Student: The target is the bacterial coenzyme PQQ synthesis protein D (PqqD): MRRKINKNDNLLELIPLKNEKFDWKINEEGLVQVIILRNSMLDRIVRVFFNTPKFMKIDLDKYGSFIWNCIDGTKNIEEIGQKFKEKFGEEVEPLYERLVTYINILRNNKFIKLVKESDIND

The starting minibinder is: DDDFYLYDKYYYEFYDGDNLVEGELYEFEGKNKKQFIFIAKVDNILNLVEHFEEEVGDDDAEIDVKIEFGPEPDTVIVIIIFTFPDQ

Predicted structure:
């Protein structure tokens, strides 16, 4: 049975993991772009004969890009926050409110998932 | 040269299922392009984009999205540009 994350769990102790089904790249400015293949009915019909696949591209700003690059399965959200503050200082205050907002956007769009440390390695 | 002009600015609301999503909306129009800038508490970017795609009424457009920190810590600025193919 899969364990649920509830409001009594400390969110900051959870470890984000990138969802490998989404491609991403670094753009010319050094920022992260997440690439999503669009599944339309037209794309299904035409893909055989004529068309380049259509994509939606989501550009993260410098803060989102830094957060994304910290997500490697080795750091919980609190630890990511410490590195975020070390990099940007006062410009990211209030630190954990802004970090949690961004993390929740990534999670809700399925670009990442949040796991407990006990769910990593065994 | 992509010239955008501000079409309108207003407080905008819509429902994503049972969830009310609301914020400041700026609409811009350009040659073969339509741009939305939405400043809000947004939980689901993909649903937001799908909502504005329905408003545009053309599912052939290329879609570019940019996410920036919002003015309040729990908000973001979502910039959505629809680029329509030429004839």
């Amino acid at each position: 049975m899969r364990r649920k994350i509830n409001k009594n769990d400390n969110l900051l102790e959870l470890i984000p993991l990138k969802n490998e089904k989404f491609d991403w790249k670094i753009n010319e400015e050094g920022l992260v772009q997440v690439i999503i293949l669009r599944n339309s009915m037209l794309d299904r019909i035409v893909r055989v004969f004529f068309n380049t696949p259509k994509f939606m591209k989501i550009d993260l700003d410098k803060y989102g890009s830094f957060i994304w690059n910290c997500i490697d399965g080795t750091k919980n959200i609190e630890e990511i926050g410490q590195k975020f503050k070390e990099k940007f200082g006062e410009e990211v205050e209030p630190l954990y409110e802004r970090l949690v907002t961004y993390i929740n956007i990534l999670r809700n769009n399925k670009f990442i998932k949040l796991v407990k440390e006990s769910d990593i390695n065994d | 040269d992509d010239d955008f002009y501000l079409y309108d600015k207003y407080y905008y609301e819509f429902y994503d299922g049972d969830n009310l999503v609301e914020g400041e909306l700026y609409e811009f129009e350009g040659k073969n392009k339509k741009q939305f800038i939405f400043i809000a508490k947004v939980d689901n970017i993909l649903n937001l984009v799908e909502h504005f795609e329905e408003e545009v009424g053309d599912d052939d457009a290329e879609i570019d999205v940019k996410i920036e920190f919002g003015p309040e810590p729990d908000t973001v600025i979502v910039i959505i540009i629809f680029t329509f193919p030429d004839q």

Tutor: All structures and outcomes here are model predictions, so experiments might show different effects on binding.

Student: What do D43->Y, L46->Y and F69->Y do to the binder?

Tutor: The modelled interface deteriorates, so the starting design remains the current lead. Binder F69 packs against target Y63, F84, R98 and Y102. Tyrosine adds a hydrogen bond to R98 but loses F84 and Y102, which may be a poor trade. Binder Y43 shifts its backbone hydrogen bond from target N108 to N109, and Y46 reaches target M56.

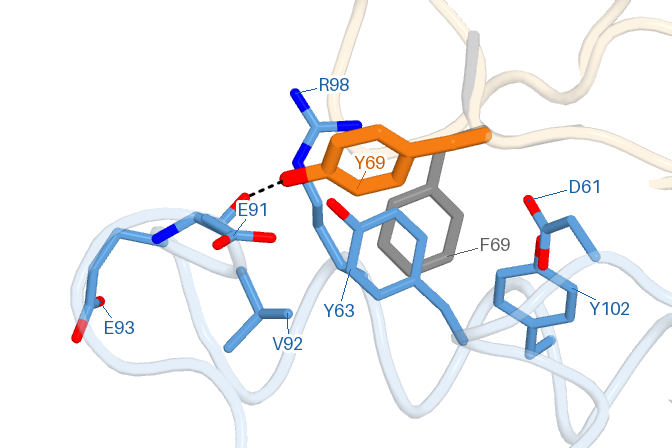
F69->Y is shown near target Y63, R98 and Y102, with the old side chain gray, the new one orange and target residues blue. Only one of the repeated predictions is pictured each time, with dashes for its possible hydrogen bonds; only those that persist from model to model count as bonds in the text.

Student: What about F69->D with V76->M?

Tutor: This pair is predicted to stabilize the complex and becomes the current lead. Binder D69 gives up much of the ring's packing but forms a salt bridge with target R98. On the neighboring strand, V76 touches only target I105, while the longer methionine also covers T101 and Y102. Either charge pairing or fuller packing could explain the gain.

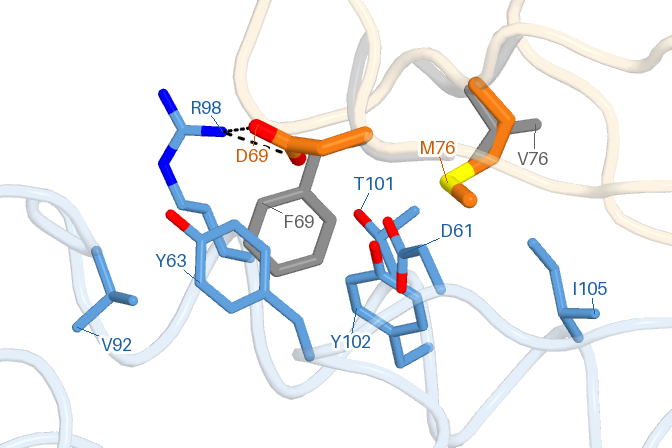
F69->D and V76->M are shown with target R98, T101, Y102 and I105.

Student: Next come D43->V, D59->N and V65->A.

Tutor: They are predicted to be strongly deleterious, and no reliable binding arrangement emerges. In the current lead, binder D43 hydrogen-bonds to target N108, and binder D59 has a backbone hydrogen bond with target K54. Binder V65 sits in the strand that pairs with the target's, against target M56 and I58. Alanine offers less packing and favors strands less, though the blame cannot be assigned to it alone.

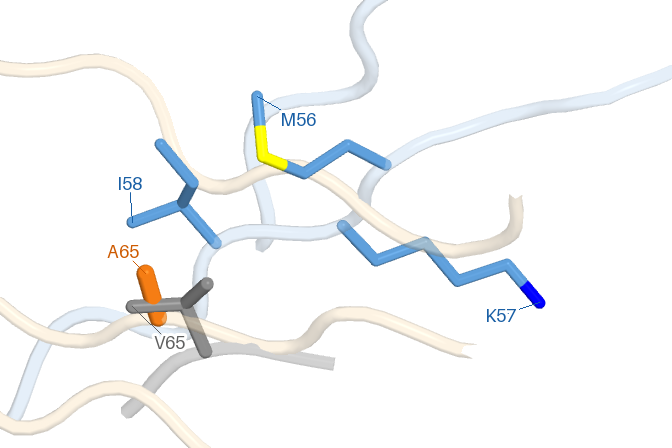
V65->A is overlaid on the earlier design's pose, beside target M56, K57 and I58.

Student: How do D60->E and I67->K fare?

Tutor: They are predicted to destabilize the complex severely, again leaving its arrangement uncertain. Binder D60 only grazes target K54, whereas I67 rests on target L60 and pairs its backbone with target D59 and D61. Putting a charge in that hydrophobic spot is the likelier cause, by inference.

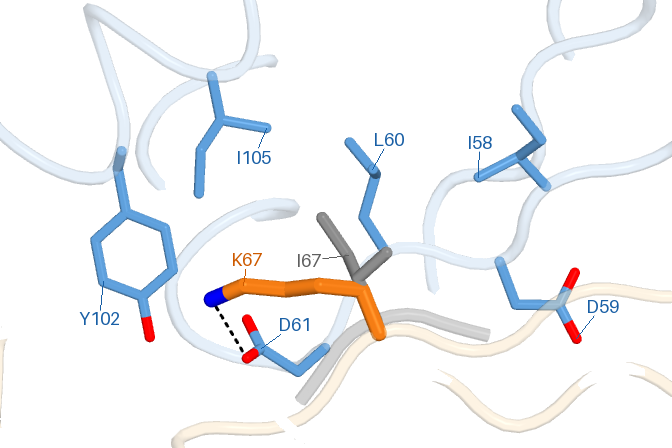
I67->K is shown among target I58, L60, Y102 and I105.

Student: And D59->R, D60->W and M76->F?

Tutor: The modelled interface improves, making this the current lead. In the binder's loop, W60 lies against target R38 and K54, whose long, positive side chains suit an aromatic face. Binder R59 has no lasting target contact, but neighboring D58 takes up a backbone hydrogen bond with K54. Binder F76 covers target T101, Y102 and I105 as methionine did, perhaps more snugly. The credit belongs to the set.

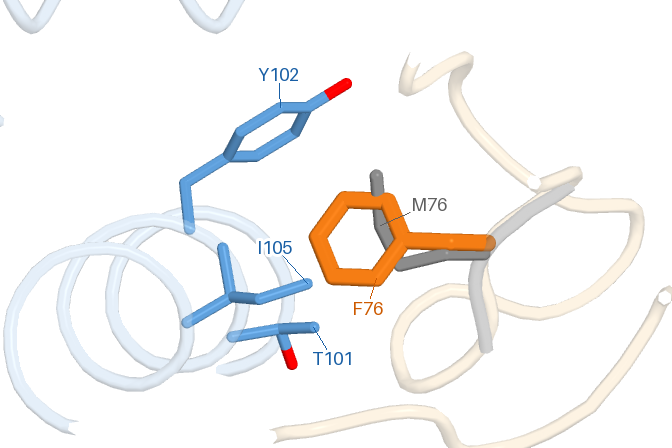
M76->F is shown against target T101, Y102 and I105.

Student: What happens with A61->N, E62->Q and I63->L?

Tutor: The step is predicted to be neutral, so the current lead stays. Along the binder's pairing strand, position 61 loses only glancing contacts, and Q62 gives up a salt bridge with target K57. Leucine at 63 keeps the packing on target M56 and the backbone pairing with K57, though not with F55. These contacts at the strand's start appear dispensable.

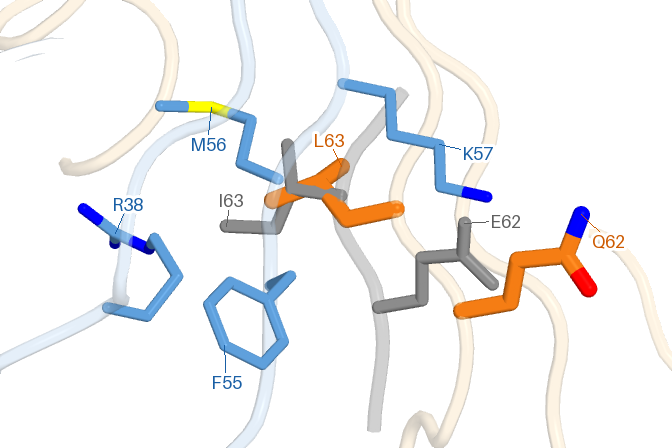
I63->L and E62->Q are shown beside target F55, M56 and K57.

Student: What follows from I45->V and E68->G?

Tutor: The modelled interface neither improves nor deteriorates, and neither is kept. In the binder's helix, the shorter V45 stops packing against target N109 but retains its backbone hydrogen bond there and its contact with target I105. Binder position 68 only brushes target D61 and Y102 either way, so there seems little to lose.

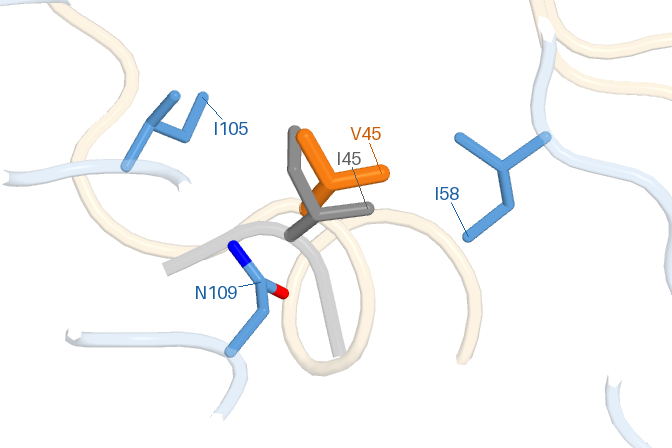
I45->V is shown with target I58, I105 and N109.

Student: How about A61->E, I63->V and P73->V?

Tutor: These are predicted to be neutral too, and are left behind. Binder position 61 remains peripheral, and V63 preserves isoleucine's strand pairing and its contact with target M56. In the binder's loop, V73 loses proline's backbone hydrogen bond with target T101 but adds R98 to its packing on P94 and E97, possibly an even exchange.

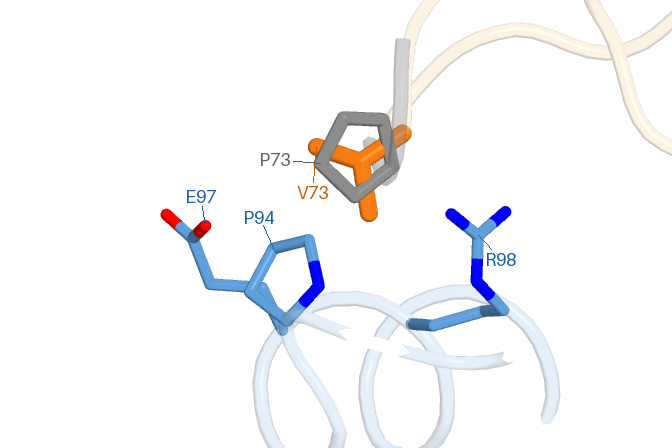
P73->V is shown near target P94, E97 and R98.

Student: Suppose I45->V comes with W60->F.

Tutor: The predicted stability is about the same, so the current lead holds. Binder V45 behaves as before. Binder F60 leaves target R38 and K54 for target F50, suggesting that this loop can settle in more than one way and that tryptophan's particular contacts are not essential.

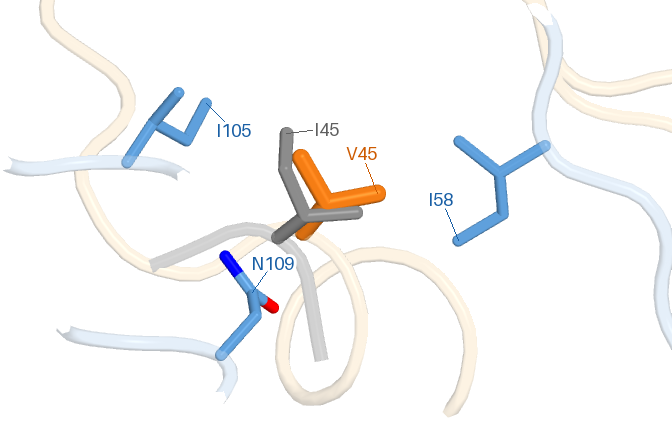
I45->V is shown beside target I58, I105 and N109.

Student: What do L46->A, E53->G and D69->G give?

Tutor: They are predicted to destabilize the complex and are dropped. Binder A46 hardly reaches target N109, which leucine both packed against and hydrogen-bonded through the backbone. Binder G53 loses the salt bridge with target R38, and G69 loses the one with target R98, along with packing on Y63. Any of these could matter, and glycine may also loosen the binder's helix and strand.

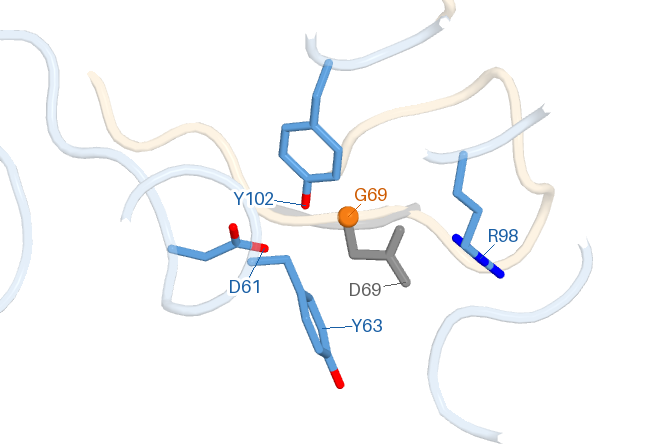
D69->G is shown with target D61, Y63, R98 and Y102.

Student: And A61->G with I67->F?

Tutor: The modelled interface deteriorates, so the current lead stands. Binder F67 extends isoleucine's contact with target I58 to L60, Y102 and I105, yet loses its backbone pairing with target D61. The ring may be bulky enough to disturb the strand, so wider contact need not mean a better fit. Binder G61 keeps the same faint contacts but could add unwanted flexibility.

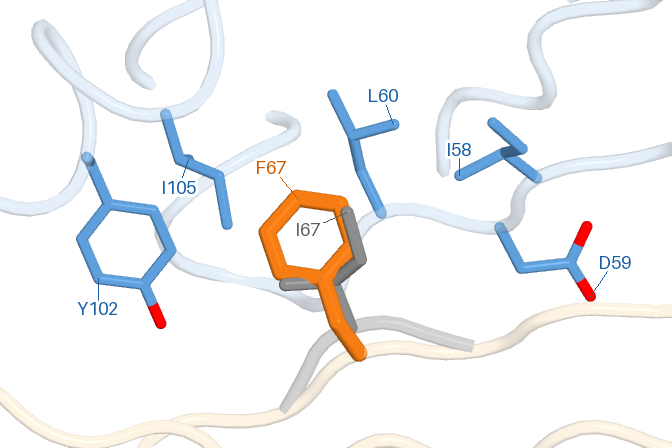
I67->F is shown among target I58, L60, Y102 and I105.

Student: What about W60->D, D69->F and F76->V?

Tutor: Restoring these starting residues is predicted to be deleterious, and they are not kept. Binder D60 loses the packing on target R38 and K54, F69 trades the salt bridge with target R98 for its old packing, and V76 touches only target I105. This supports the value of the earlier substitutions as a group.

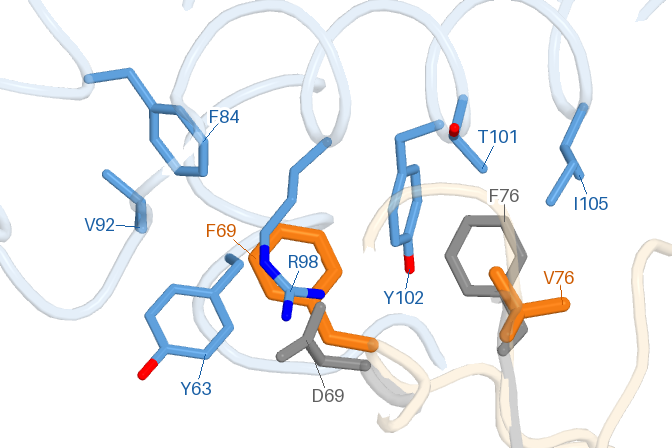
D69->F and F76->V are shown with target Y63, F84, R98, Y102 and I105.

Student: How does F76->V fare alongside E62->L?

Tutor: The pair is predicted to destabilize the complex, leaving the current lead in place. Binder L62 swaps the salt bridge with target K57 for packing on M56, while V76 again uncovers target T101 and Y102. Since that salt bridge was lost in a neutral step earlier, the smaller side chain at 76 is the more plausible cause.

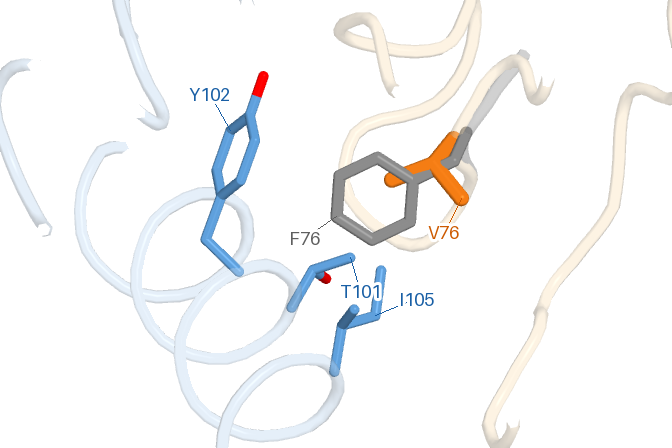
F76->V is shown against target T101, Y102 and I105.

Student: Next are K66->Q, D74->V and F76->Y.

Tutor: The modelled interface deteriorates sharply, and all are discarded. Binder Q66 packs on target D59, V74 replaces a like-charge approach to target E97 with packing, and Y76 touches the same residues as phenylalanine. Those contacts do not explain so large a drop. Elsewhere, binder I67 and D69 lose their backbone hydrogen bonds with target D61, so the strand's end may be displaced, perhaps by the added hydroxyl.

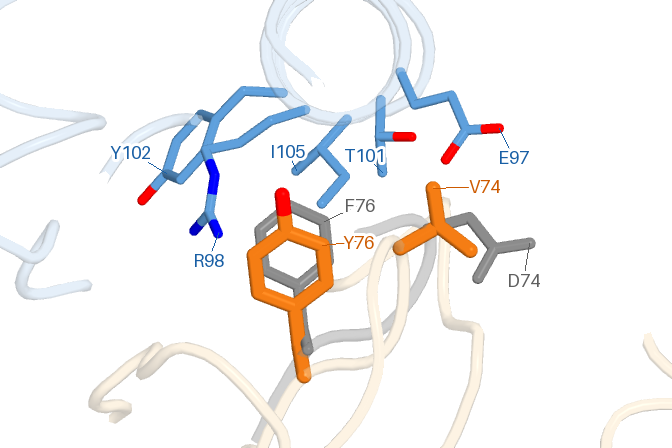
F76->Y and D74->V are shown with target E97, T101, Y102 and I105.

Student: What comes of E68->D, D69->T and F76->N?

Tutor: They are predicted to be deleterious, so the current lead is unchanged. Binder D68 brings its negative charge close to target D61. Binder T69 hydrogen-bonds to D61 but cannot form the salt bridge with target R98. Binder N76 bonds to the backbone of target T101 while losing the packing on T101 and Y102. The new polar contacts apparently fail to repay the losses.

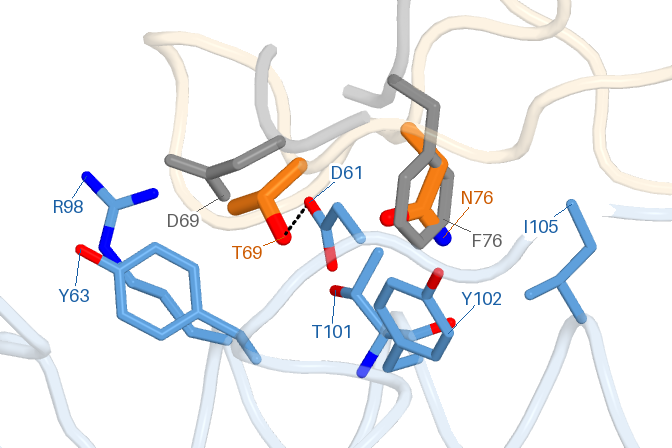
E68->D's companions, D69->T and F76->N, are shown with target D61, R98, T101 and Y102.

Student: And W60->Y, V65->I and P73->L?

Tutor: This step is predicted to destabilize the complex and is not adopted. Binder Y60 keeps target K54 but loses R38, and L73 gains target R98 while losing the backbone hydrogen bond with T101. Binder I65 makes the same contacts as valine, on target M56 and I58. Similar losses at 60 and 73 were tolerated before, so crowding at 65 is possible, but the contacts leave the cause unclear.

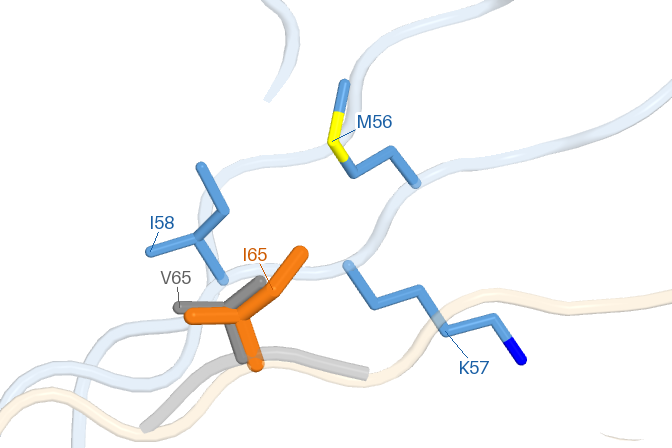
V65->I is shown beside target M56, K57 and I58.

Student: Which design comes out best overall?

Tutor: The one carrying D59->R, D60->W, F69->D and V76->F, the last by way of methionine. Its modelled interface improves on the start and is predicted with confidence: DDDFYLYDKYYYEFYDGDNLVEGELYEFEGKNKKQFIFIAKVDNILNLVEHFEEEVGDRWAEIDVKIEDGPEPDTFIVIIIFTFPDQ

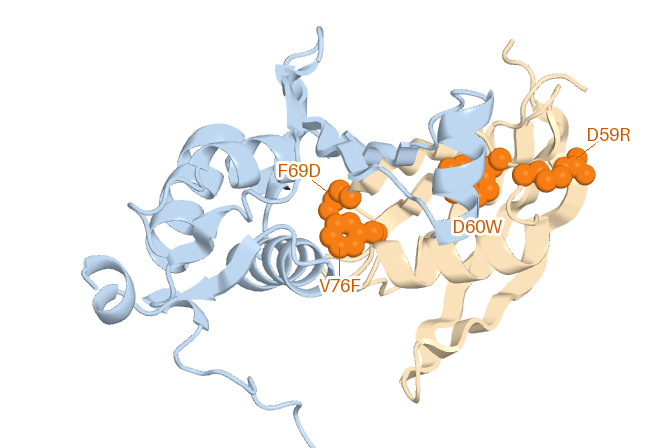
The whole final complex is shown with the target pale blue, the binder pale orange and side chains that differ from the start as orange spheres.

Student: What does this target want from a binder?

Tutor: The predictions favor a strand that pairs with the target's backbone from F55 to D61, with branched hydrophobic side chains facing target M56 and I58. Binder position 63 tolerates isoleucine, leucine or valine, while V65 and I67 are best preserved. At the strand's end, they favor aspartate at binder 69 opposite target R98, and phenylalanine at 76 across target T101, Y102 and I105. Tryptophan or phenylalanine suits loop position 60. The binder's helix contributes isoleucine or valine at 45 and leucine at 46, near target I105 and N109, plus E53 opposite target R38.

Binder positions 61 and 62 appear more forgiving. The predictions disfavor charge or extra bulk at 67, resizing 65, small or polar side chains at 76, and giving up the acid at 69. Because substitutions always came in groups, each single-position preference remains an inference.